Target, a bacterial deazaflavin-dependent oxidoreductase of the nitroreductase family: MAAWDDEVIEEFRAGEGRVGGPFAGYDLLLLTTIGAKSGLPHTKPVMYRRDGDRLVIVASNAGAPRNPAWFHNLRAHPAVTVQVGVELFEADAEVIEPGPERDRLHAAMVAILPALAEYEHTAGRAVPVVALTRRPVGDAG

Starting design, a 90-residue minibinder: SKDKKDKKDKKDKKDKKEYVKNILAIVKKADLDDDVMKKLKKILAAFLKSGSNDIEAAIRKLAKVLAKAGNEPSNRVPAFLMLGADLSPD

Predicted complex (target, then binder):
Amino acid sequence: MAAWDDEVIEEFRAGEGRVGGPFAGYDLLLLTTIGAKSGLPHTKPVMYRRDGDRLVIVASNAGAPRNPAWFHNLRAHPAVTVQVGVELFEADAEVIEPGPERDRLHAAMVAILPALAEYEHTAGRAVPVVALTRRPVGDAG
Amino acid sequence: SKDKKDKKDKKDKKDKKEYVKNILAIVKKADLDDDVMKKLKKILAAFLKSGSNDIEAAIRKLAKVLAKAGNEPSNRVPAFLMLGADLSPD
């Protein structure tokens, strides 16, 4: 049971997206992906940074050596649901390929989460960078 | 399916050891209070000695210690260790 995530999600929802304690000063979103095998929704709190109209997240998996299940889910089903503050909306997830854009977005994340760079150095693992683009309201097609 | 299970077990044991190595490296550089560092090291050592390969359970134990520790904004180690984990089998 991931009781820790449940406590963060409860506080997020009660505080209009604000979560205190060790997360004070972070921007958090709730990411809901569709399980690649189960078809069931999975909601996780994830730190993000804005890049223009996109929300950028990293698949660090709390330092575990593999990518999180939500990363595999959004690769299989890129249409995800996102909550920021009180806004709940649909978004398209894009895994950012290696190159200058990935490097820029990665550097922006390291600036607010330096432990990311330390982890990648120690683990020899490049953590995936994902961009979330909000879908227009009322137009799915 | 038996070959699939054997490969998963070997992968999980390797992941456990790699996880502990990587987390120790991060926390050693985090300039945490000695008491907090001692508790984290104790949890990781017990995890290594155990027959369990359940990294999510280890993350929850570390998170309990980190949630009560002061937040160190210089490298944000508690947030890195506590958010975005999703080790479900899906």

The site on the target includes a largely hydrophobic surface (Trp4, Pro22, Phe23, Tyr26), the Ser60–Arg66 loop, the helix around Tyr119, and a region bordered by His42 and Trp70. The binder meets it with helices 1, 3 and 4 and its C-terminal loop. All structures and outcomes here are model predictions, not laboratory measurements. Each mutant is compared with the working design, the best so far.

## Mutant 1: I26F, F80L, A85G

These edits are predicted to destabilize the complex severely, and no reliable pose emerges. Binder Ile26 (helix 1) originally rests on target Tyr119, while loop residue Ala85 only grazes the target. Binder Phe80 (helix 4) packs broadly, including against target Leu113, Leu116 and Tyr119. Leucine may underfill that space, but its effect is not isolated.

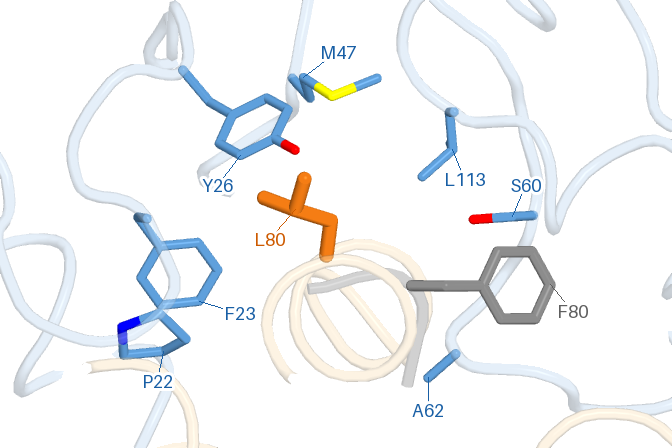
F80L near target Phe23, Tyr26 and Leu113, with the old side chain gray, the new one orange and target residues blue. In every panel, a dashed line is a polar contact in that particular model; only those that persist from model to model count as bonds in the text.

## Mutant 2: L87F

L87F is predicted to boost binding, and this mutant becomes the working design. In the binder's C-terminal loop, leucine only brushes target Asn61 and Ala64, whereas phenylalanine packs against Ala64. The larger ring probably buries more nonpolar surface.

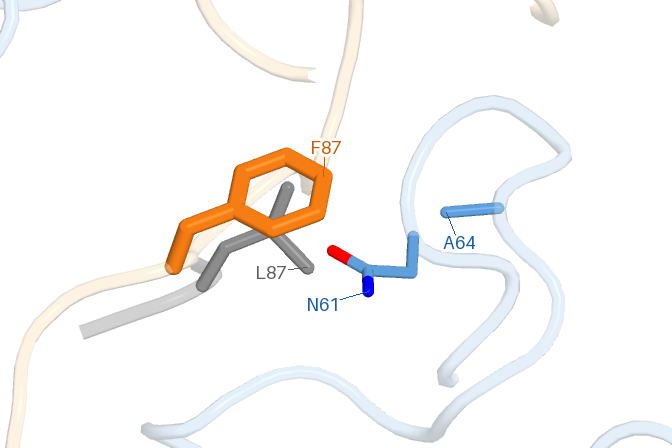
L87F beside target Asn61 and Ala64.

## Mutant 3: D15Q, A25S, G84M

Together, these are predicted to diminish binding sharply. Binder helix 1 loses Asp15's salt bridge to target Arg66 and Ala25's contact with target Thr122. Methionine at loop position 84 forfeits glycine's backbone hydrogen bond to target Trp70, perhaps for lack of room. Any of these losses could contribute.

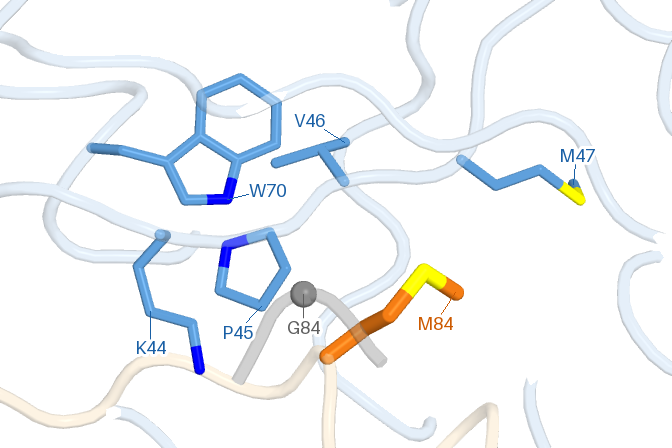
G84M near target Lys44, Met47 and Trp70.

## Mutant 4: A63V

A63V is predicted to destabilize the complex. Neither residue at this helix 3 position touches the target consistently, so direct contacts offer no explanation. Binder Lys29 loses its salt bridge to target Glu118, possibly because the branched valine shifts the helices.

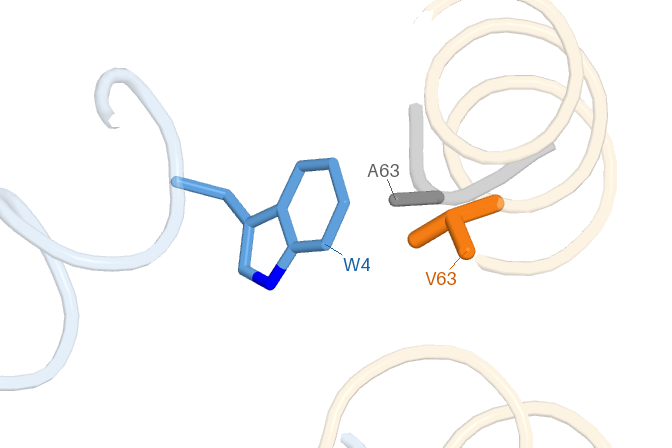
A63V near target Trp4.

## Mutant 5: D86K

This charge reversal is predicted to diminish binding greatly. Asp86, in the binder's C-terminal loop, hydrogen-bonds to target His42, Asn61, Ala69 and Trp70 and packs against Lys44. Lysine retains only the Ala69 contacts. A short carboxylate appears to suit this cluster of donors far better than a long, positive side chain.

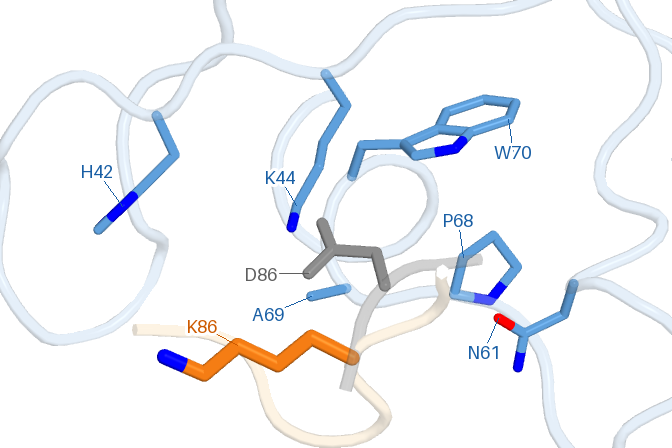
D86K among target His42, Lys44, Asn61, Ala69 and Trp70.

## Mutant 6: L83I

L83I is predicted to leave binding essentially unchanged and is not kept. Both side chains at this loop position pack against target Phe23 and Leu28, and isoleucine also reaches Pro45 and Met47. This hydrophobic patch seems to accept either shape.

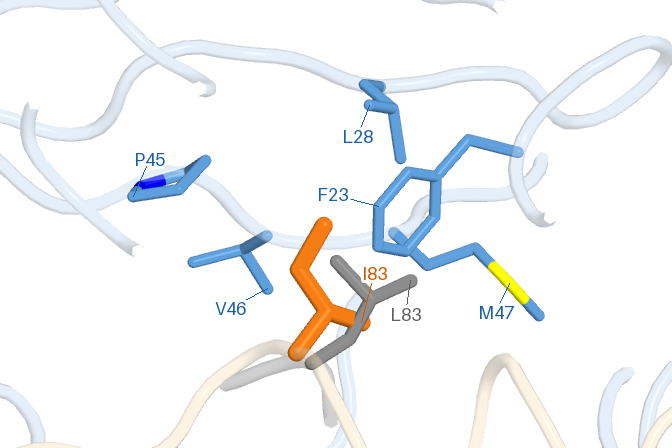
L83I beside target Phe23, Leu28, Pro45 and Met47.

## Mutant 7: D15E, R60L, A67V

The predicted stability of the complex is about the same, so the working design stands. Binder Glu15 preserves the salt bridge to target Arg66. On helix 3, Leu60 lies against target Trp4 as arginine did, and Val67, like alanine, only skims target Pro22. Offsetting effects remain possible.

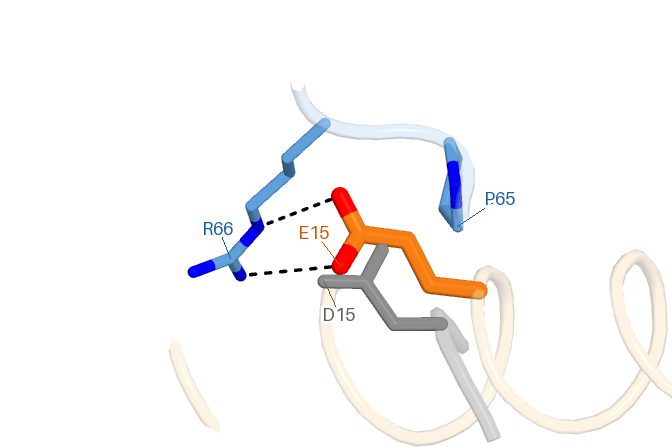
D15E beside target Pro65 and Arg66.

## Mutant 8: S88G

S88G is predicted to diminish binding. Serine in the binder's C-terminal loop hydrogen-bonds to target His42, whereas glycine merely brushes target Ala69. Losing the hydroxyl, loosening the backbone, or both may be responsible.

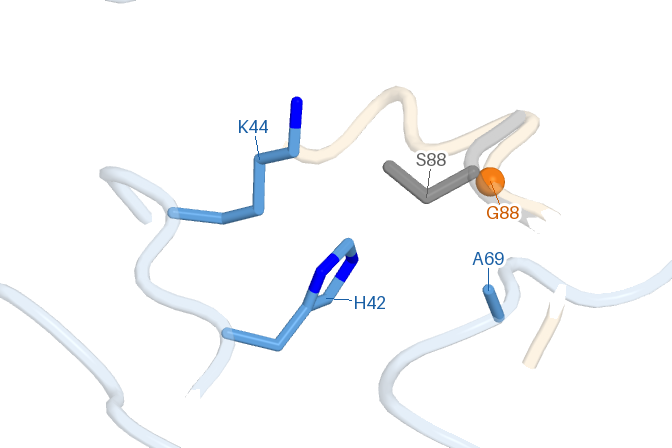
S88G near target His42, Lys44 and Ala69.

## Mutant 9: S88E

Glutamate here is also predicted to destabilize the complex. It packs against target His42 without forming serine's hydrogen bond, suggesting that contact alone does not replace a well-placed polar group.

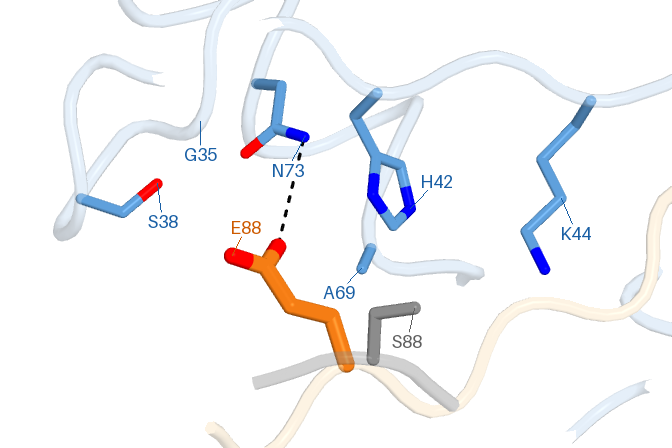
S88E near target Ser38, His42 and Lys44.

## Mutant 10: K11W, E56H, A63Y

This combination is predicted to diminish binding substantially. On helix 1, tryptophan removes Lys11's like-charge pairing with target Arg66 and rests on target Ala64. On helix 3, previously without steady contacts at these positions, His56 grazes target Ala2 and Tyr63 meets target Trp4. These apparently favorable changes do not explain the result.

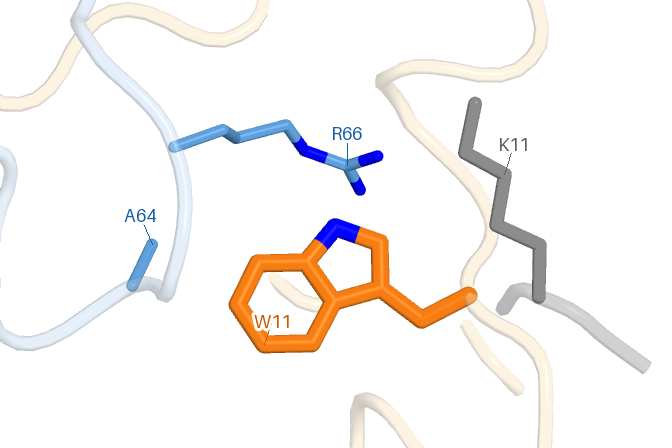
K11W near target Ala64 and Arg66, with the old binder laid onto the new pose.

## Mutant 11: A67V

Alone, A67V is predicted to destabilize the complex. Valine packs against target Pro22, which alanine scarcely reaches, so the contacts do not account for the loss. Its β-branched side chain may sit poorly in helix 3, a cost that the other edits in mutant 7 could have masked.

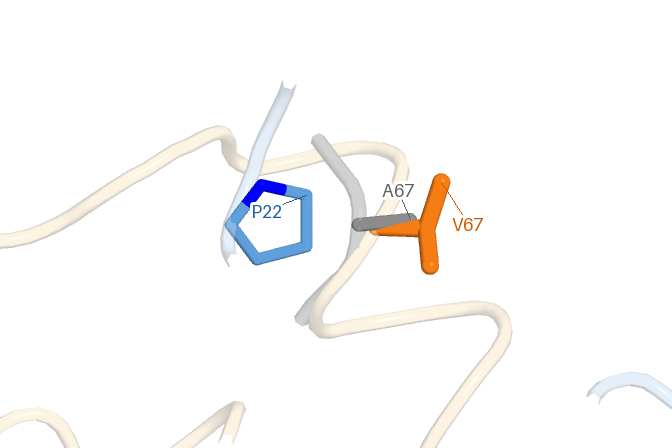
A67V beside target Pro22.

## Mutant 12: N22M

N22M is predicted to diminish binding steeply. Asn22, on binder helix 1, packs against target Tyr119 and Ala123. Methionine keeps Tyr119 but trades Ala123 for Gly63 and Thr122. Binder Lys11, Asp15 and Glu18 also lose packing against target Pro65 or Arg66, suggesting that the longer side chain displaces the helix.

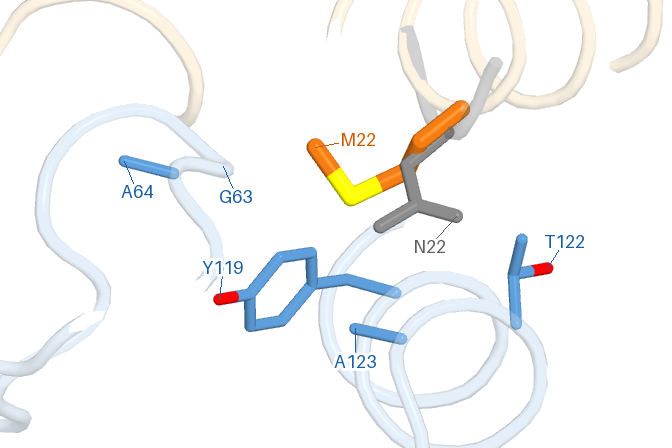
N22M among target Gly63, Tyr119, Thr122 and Ala123.

## Mutant 13: D15E, Y19F, A85S

These edits are predicted to destabilize the complex. Binder Glu15 maintains the salt bridge to target Arg66, and Ser85 remains as peripheral as alanine. On helix 1, Phe19 keeps tyrosine's contact with target Gly63 but loses Ala64. The missing hydroxyl may matter, although it is not tested separately.

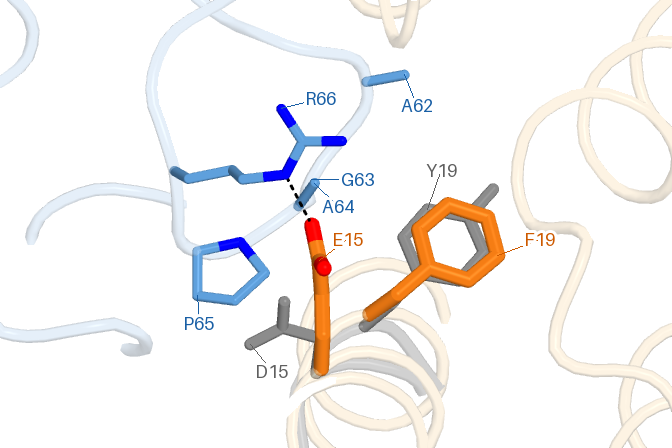
D15E and Y19F along target Ala62 to Arg66.

## Mutant 14: D15E, K29M, A67P

The trio is predicted to destabilize the complex markedly. Binder Glu15 again pairs with target Arg66. Met29, on helix 1, packs against target Pro114, Ala115 and Glu118 but cannot form lysine's salt bridge to Glu118. Binder Pro67 makes no lasting contact and may distort helix 3. Either the lost charge or the proline could be costly.

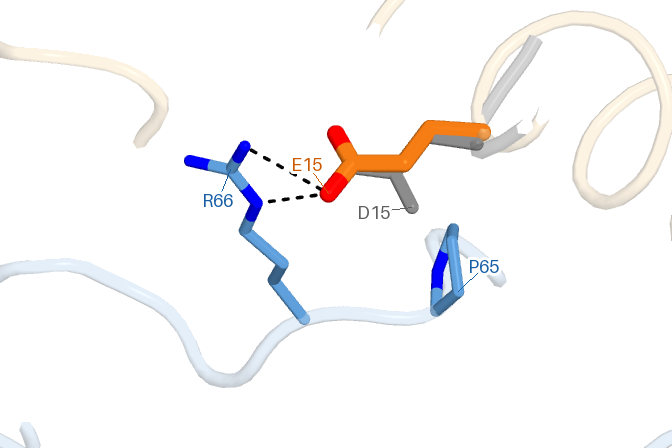
D15E beside target Pro65 and Arg66.

## Mutant 15: N22F

N22F is predicted to diminish binding, though less than N22M. The ring keeps target Tyr119 and reaches Gly63, Glu118 and Thr122, but loses Ala123. Helix 1 again sheds packing against target Pro65 and Arg66, consistent with limited room at binder position 22.

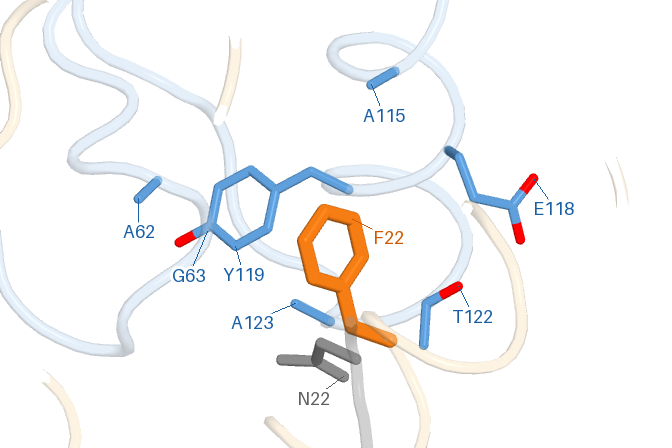
N22F among target Gly63, Glu118, Tyr119 and Thr122.

## Mutant 16: E56K, F80T, L81I

This set is predicted to destabilize the complex drastically, leaving the pose unresolved. Binder Glu56 and Leu81 originally make little or no target contact, whereas small, polar threonine replaces the extensively packed Phe80. Both mutants lacking that ring lose a credible pose, which implicates it, although each carries other edits.

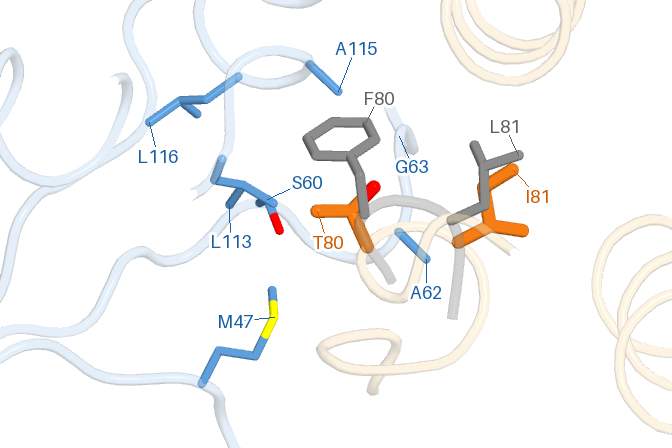
F80T and L81I near target Met47, Ala62, Leu113 and Leu116.

## Mutant 17: I23N, A67M, R76Q

These edits are predicted to stabilize the complex and are carried into the working design. On helix 1, Asn23 exchanges isoleucine's packing on target Gly63 for a hydrogen bond to the target's Ala62 backbone. Binder Met67 packs against target Pro22. On helix 4, arginine only leaned on target Tyr26, whereas Gln76 bonds to it through its own backbone, packs against target Pro114 and Ala115, and hydrogen-bonds to the Ala115 backbone. Amides suit exposed backbone groups, but no edit can be credited individually.

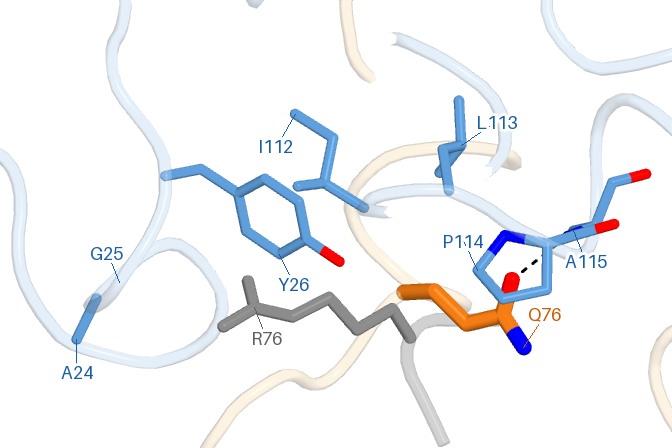
R76Q beside target Tyr26, Pro114 and Ala115.

## Mutant 18: N22Q, N75M, P78F

Jointly, these are predicted to diminish binding. Binder Gln22 keeps asparagine's contacts and adds hydrogen bonds to the backbone of target Thr122 and Ala123. Met75, in a binder loop, gains packing on target Pro22, and Phe78 covers target Pro22 and Phe23 as proline did. Losses elsewhere may outweigh these gains: binder Lys29 loses its salt bridge, and binder Ile59 and Ala63 leave target Trp4.

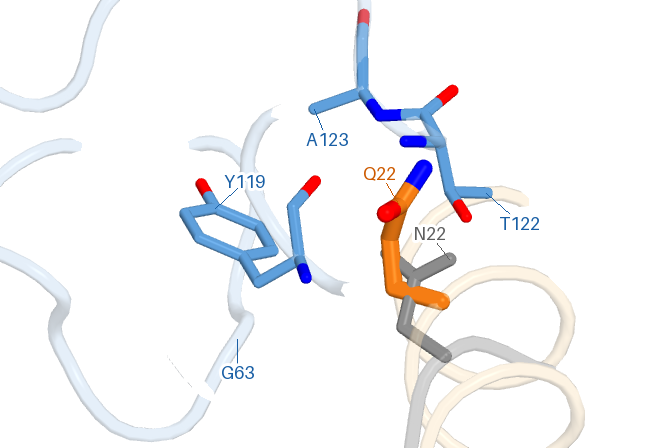
N22Q near target Tyr119, Thr122 and Ala123.

## Mutant 19: R60K, A63E, S88D

This mutant is predicted to diminish binding strongly. Binder Lys60 loses arginine's marginal contact with target Trp4, and Glu63 places a charge against that ring, where alanine had packed. Binder Asp88 hydrogen-bonds to target His42, which serine only brushes in the current working design. That bond is evidently not enough, and partial burial of Glu63 is one possible cost.

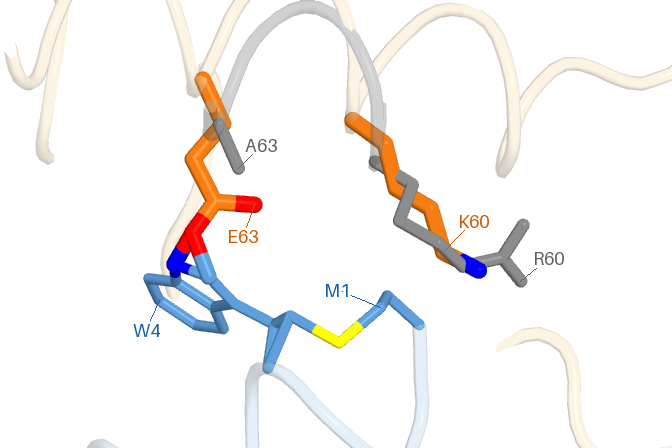
R60K and A63E near target Met1 and Trp4.

## Final design and site preferences

The best design is mutant 17, which carries L87F, I23N, A67M and R76Q and is predicted to bind far better than the start, with a confidently modelled interface.

Final sequence: SKDKKDKKDKKDKKDKKEYVKNNLAIVKKADLDDDVMKKLKKILAAFLKSGSNDIEAAIRKLAKVLMKAGNEPSNQVPAFLMLGADFSPD

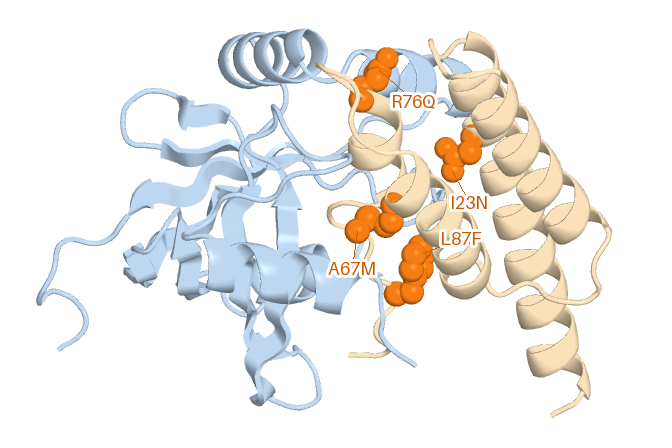
The final complex, with the target pale blue, the binder pale orange and side chains that differ from the start as orange spheres.

The predictions favor a hydrophobic center on the binder: Phe80 against target Leu113, Leu116 and Tyr119, and leucine or isoleucine at 83 against target Phe23 and Leu28. In the C-terminal loop, they favor Asp86 among the donors around target His42 and Trp70, phenylalanine at 87 against target Ala64, serine at 88 and probably glycine at 84.

Along binder helix 1, they favor compact Asn22 and, more tentatively, an acid at 15 facing target Arg66 and lysine at 29 facing target Glu118. Binder Asn23, Met67 and Gln76 are supported as a set, with the amides engaging target backbone.

The predictions argue against lysine at binder position 86, large hydrophobic residues at 22, valine alone at 63 or 67 and, less certainly, shrinking Phe80. Added local contact often accompanies weaker predicted binding, particularly when established contacts elsewhere are lost.